# Fitting a two-helix minibinder to the repressor Rex

A single tryptophan, the only one in the sequence, sits on a strand of the redox-sensing transcriptional repressor Rex from Actinomycetota. This protein is the target for a 63-residue minibinder with two helices.

Target sequence: MAGVQHSDATAPTSRAHRTIPDATIARLPLYLRALSGFAEHGLATVSSGELADASGVNPAQLRKDLSHLGSYGTRGVGYDVAILRTKIGAQIGSTLQWSVVIVGMGNLGTALASYSGYAGRGFRVAALVDASDVLIGQRVRLEGNDPEELTITGDAGLAEAVREAQPVVGIITTPAEPAQSVCDRLVAAGVTSILNFAPTVLQVPEGVVVRTVDLGQELQILAYHQQHAVRPEGTADPSAGVDLGGTDGSPQQPGDPVHDGHHHSDVPTDDSVASSIEAPPGRREEVLQ

Starting binder: SERNRIEMIIYAAIYAFLEQMYKKVKKRVEKGEGSEESEQMLELLEELMEVAEEIYRELEEAQ

All structures and binding effects described here are computed, not measured. Each step alters the baseline, the best design up to that point. The starting binder has no reliably predicted position on Rex.

## Positions along both helices

The first step, K26->R + E50->D, leaves predicted binding about the same. Both changes conserve charge, one on each helix, and the binder's placement remains uncertain. Neither is kept.

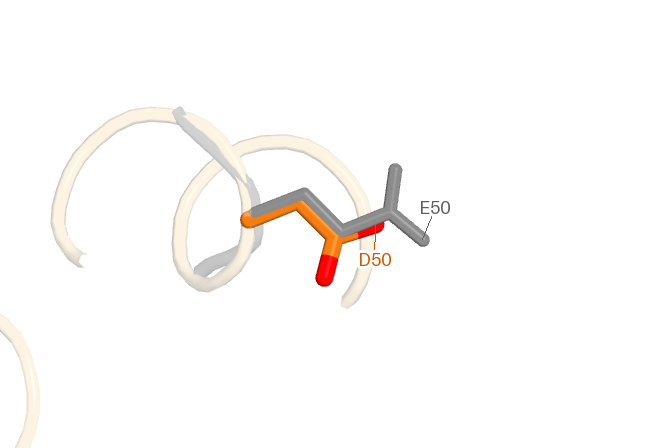
E50->D, with the old binder laid onto the new pose, the old side chain gray and the new one orange; target residues, blue in these close-ups, are too distant to appear. These views use one predicted model apiece and draw its polar contacts as dashes; the text goes by what most predictions agree on, which may be fewer bonds.

With E47->L + E54->Y, the modelled interface deteriorates. Two acidic residues on helix 2 become more hydrophobic, but without a dependable pose on either side, contacts cannot explain the decline. The pair is dropped.

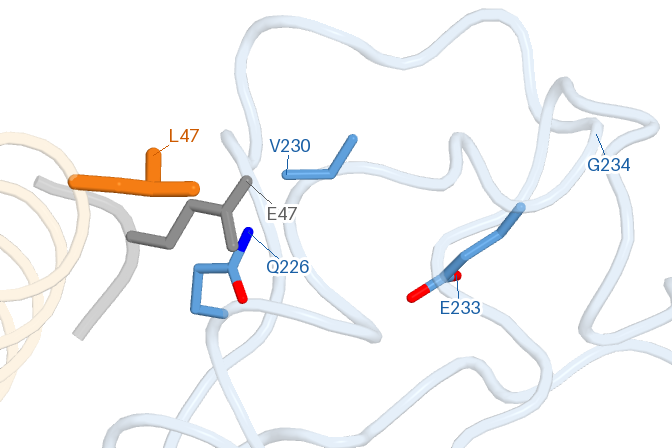
E47->L, shown with target residues Q226, V230, E233 and G234.

R57->H makes no appreciable difference to predicted binding. A smaller, mostly neutral ring replaces a positive side chain late in helix 2, and the pose stays unresolved. The baseline stands.

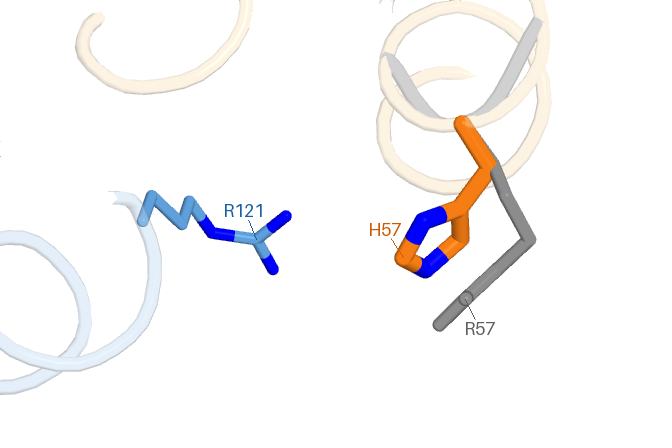
R57->H and target R121, with the old binder laid onto the new pose.

E2->I + E61->I also leaves the modelled interface about level. Trading acids for hydrophobic residues near both ends of the chain does not settle the binder, and neither change is retained.

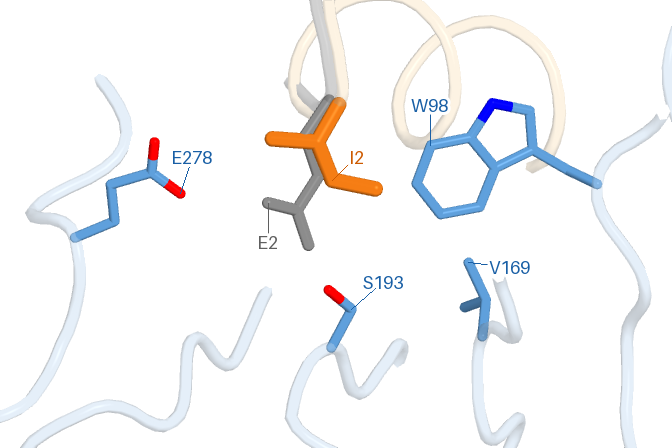
E2->I with target W98, V169, S193 and E278, the old binder laid onto the new pose.

The step E2->R + A12->P is predicted to diminish binding. There are still no trustworthy contacts to compare. Proline lacks the backbone NH that a helix needs and may distort helix 1, although the charge reversal at position 2 could also contribute. Both are discarded.

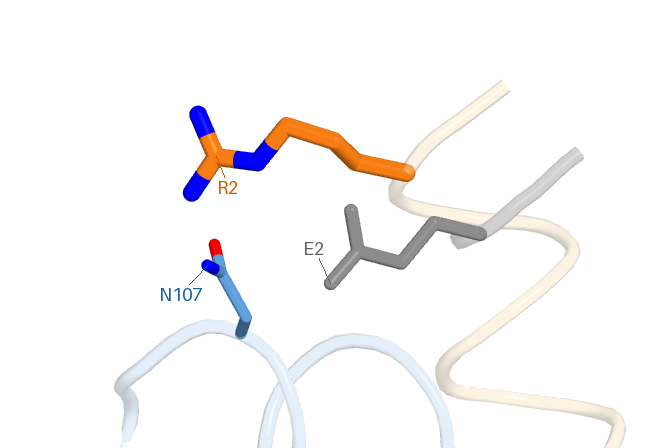
E2->R and target N107, with the old binder laid onto the new pose.

## Helix 1 and the target's hydrophobic side chains

With R5->I, the modelled interface improves. The binder now has a credible pose, in which I5, near the start of helix 1, rests against the target's tryptophan, W98. A compact hydrophobic side chain plausibly suits this setting better than a flexible, charged arginine. This design becomes the baseline.

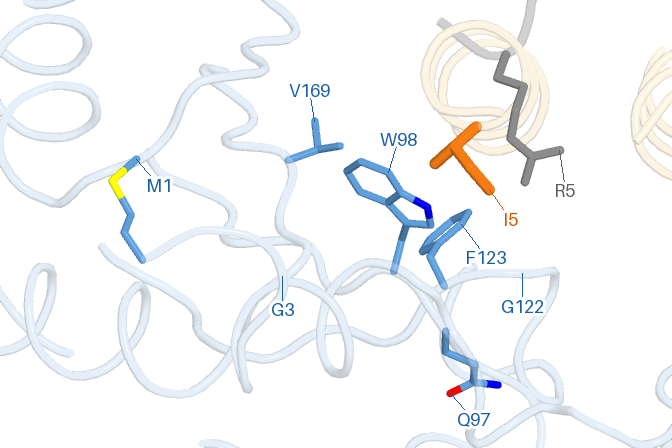
R5->I among target residues including W98, F123 and V169.

L18->F + E37->V is predicted to diminish binding. On helix 1, F18 meets target L219 just as leucine does, while position 37 on helix 2 has no lasting contact in either form. The pose shifts, bringing binder F17 against target L108 and separating binder I6 from target R211. The bulkier ring may cause this movement, but its effect is not isolated. The baseline is unchanged.

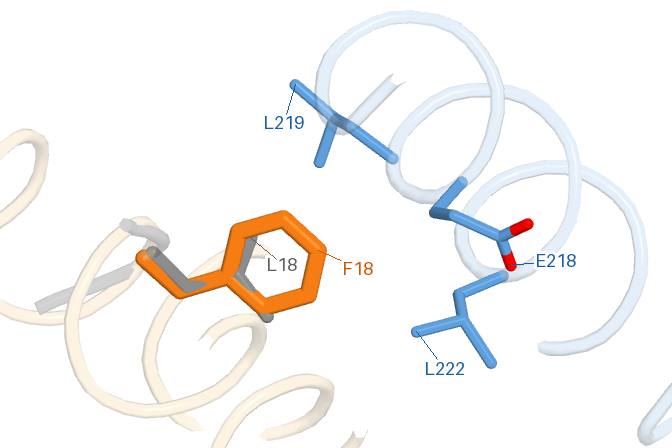
L18->F with target E218, L219 and L222, the old binder laid onto the new pose.

After A13->E, the modelled interface deteriorates sharply. In the baseline, this helix 1 alanine lies against target F197; with glutamate, the binder can no longer be placed reliably. The likely reason is that a larger, charged side chain is forced into a tight nonpolar space. Alanine stays.

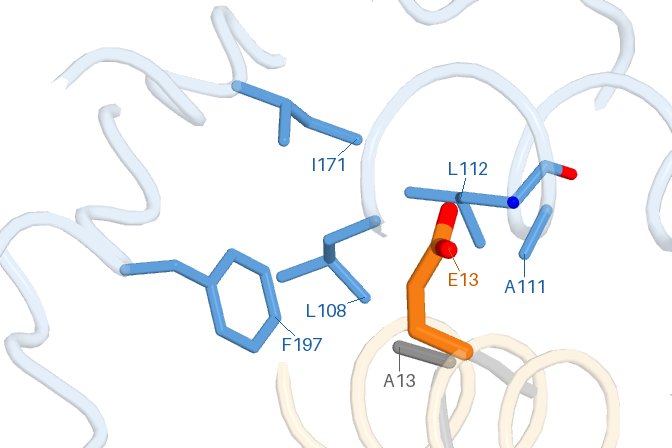
A13->E laid onto the earlier design's pose, with target L108, A111, L112, I171 and F197.

## Around target R121 and A111

Y56->S + Q63->E is predicted to weaken binding. Y56, on helix 2, leans on target R121 and hydrogen-bonds to its backbone, whereas the short serine keeps neither interaction. The terminal residue 63 makes no persistent contact before or after. As the pose moves, the salt bridge from binder E53 to R121 also goes, and binder I9 and E47 part from target V100 and Q226, respectively. Loss of the tyrosine is the likelier cause, and the pair is rejected.

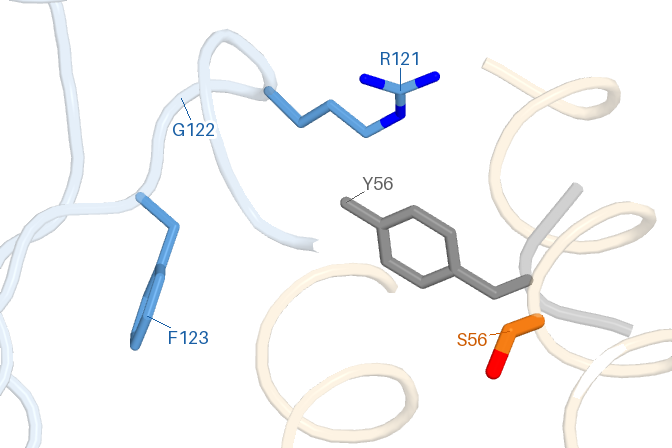
Y56->S beside target R121, G122 and F123.

For A16->S + E53->A, predicted binding is essentially unchanged. On helix 1, A16 touches target A111 and Y115; serine loses Y115 but stays against A111 and hydrogen-bonds to its backbone. On helix 2, A53 gives up the salt bridge to R121. In the shifted pose, binder Y56 moves from R121 to Y115, and binder I14 leaves target L215. Gains and losses may roughly cancel, and the baseline is retained.

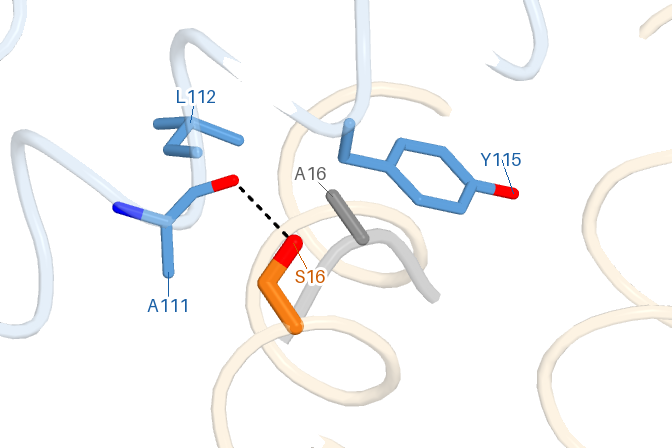
A16->S with target A111, L112 and Y115.

## Helix 1 against the target's strands

I10->V + A12->I is predicted to boost binding greatly. The smaller V10 keeps contact with target L195 and V213 while releasing R211. The larger I12 retains alanine's partners, target Y115 and F123, and also reaches Y118.

The pose adjusts so that binder I5 and M8 meet F123 and binder I6 meets target S193. Meanwhile, I9 leaves target V100, I14 leaves target L215, and Y56 loses its hydrogen bond to the R121 backbone. Less bulk on one flank and more on the other may seat the helix better, though neither change can be credited alone. Both enter the baseline.

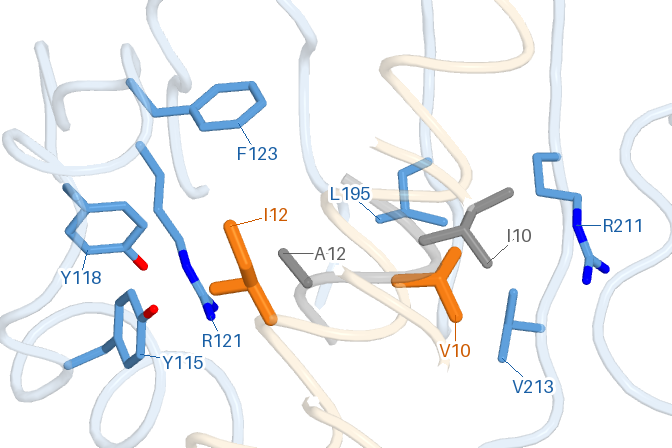
I10->V + A12->I with target Y115, Y118, R121, F123, L195, R211 and V213.

With N4->D + V10->F, the modelled interface deteriorates severely. Position 4, early in helix 1, has no consistent partner either way. F10 keeps L195 and V213 and extends to target R211 and E218, but the pose shifts. Binder E2 gains a hydrogen bond to target T192, and I9 and I12 reach target V100 and R121, respectively. However, I6 and I9 both lose L195, and A16 loses A111. The ring probably displaces the helix, so wider contact need not mean a better fit. Neither change is kept.

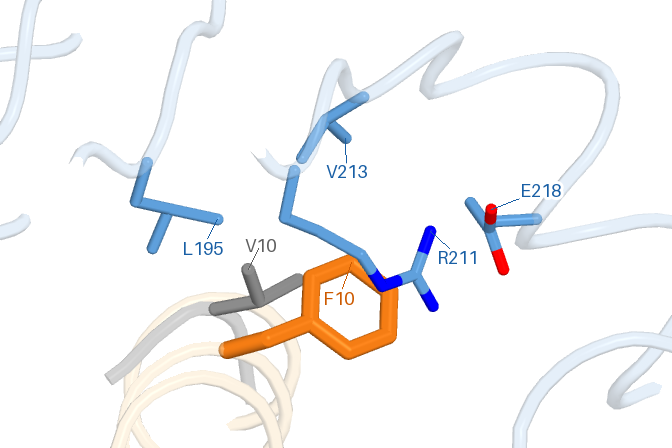
V10->F with target L195, R211, V213 and E218.

V10->Y + M21->I is likewise predicted to diminish binding greatly. Y10 touches the same residues as F10 and adds a hydrogen bond to E218, while position 21, further along helix 1, stays out of regular contact. The shifted pose brings the same gains at E2, I9 and I12, but binder A16 and F17 lose target A111 and L219, respectively. Two aromatic substitutions with different accompanying changes fare similarly, which suggests crowding at position 10. The baseline holds.

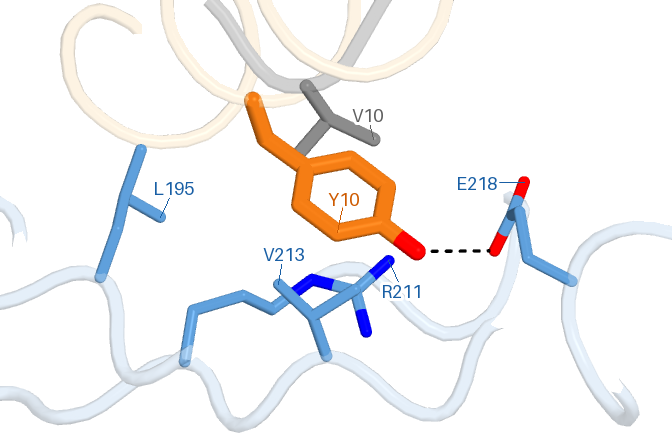
V10->Y with target L195, R211, V213 and E218.

The modelled interface improves with I9->L + M21->E. Leucine, which branches further from the backbone than isoleucine, keeps target F123 and V169 and exchanges L195 for V100. E21 only grazes target N107, where methionine had no stable contact. In the shifted pose, binder Q20 hydrogen-bonds to both the side chain and backbone of N107, and binder K24 bonds to its side chain. The gain may reflect this polar network, the new fit at position 9, or both. The two changes are carried forward together.

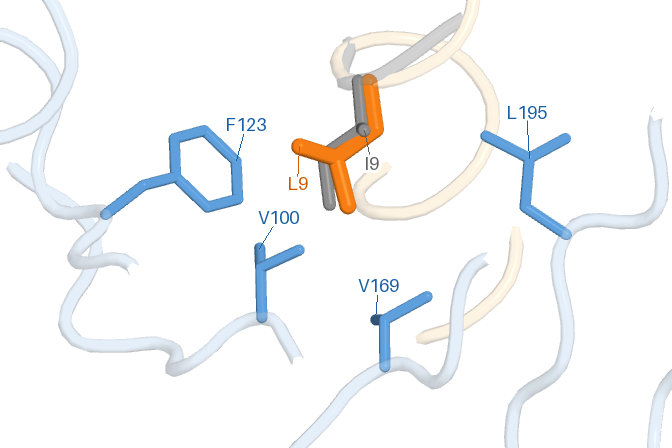
I9->L with target V100, F123, V169 and L195, the old binder laid onto the new pose.

## The assembled interface

The best design overall carries R5->I + I9->L + I10->V + A12->I + M21->E. Its interface is modelled with confidence, and it is predicted to bind far better than the starting binder.

Final binder: SERNIIEMLVYIAIYAFLEQEYKKVKKRVEKGEGSEESEQMLELLEELMEVAEEIYRELEEAQ

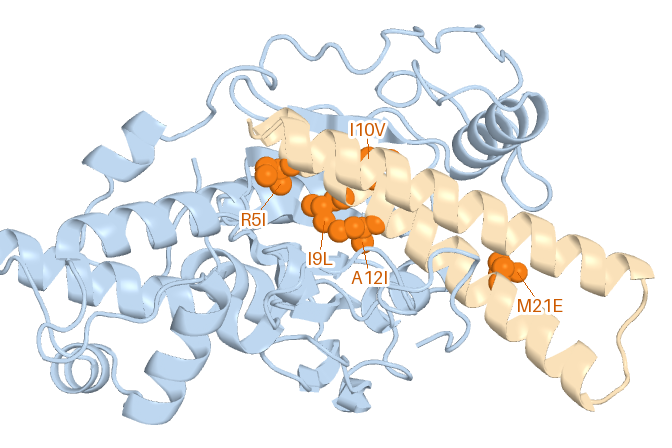
The final complex, with the target pale blue, the binder pale orange and the side chains that differ from the start as orange spheres.

The predictions favor a hydrophobic face on binder helix 1, sized to fit each part of Rex. It has isoleucine at position 5 against target W98 and F123, isoleucine at 6 across the strands around L195, and leucine at 9 against V100, F123 and V169. A compact valine at 10 meets L195 and V213, isoleucine at 12 fills the aromatic cluster of Y115, Y118 and F123, and alanine at 13 fits against L112 and F197. Only positions 5 and 13 among these are tested alone.

Further along, binder F17 and L18 cover target L219, while L48 and V51 on helix 2 cover target L222. Polar contacts complete the modelled interface: binder E2 with target S193, E7 with R211, Q20 and K24 with N107, and E53 with R121. The E53 salt bridge appears dispensable, at least alongside S16.

The predictions disfavor arginine at position 5, glutamate at 13 and aromatic rings at 10. With less certainty, they also argue against proline at 12, phenylalanine at 18 and shortening Y56 to serine.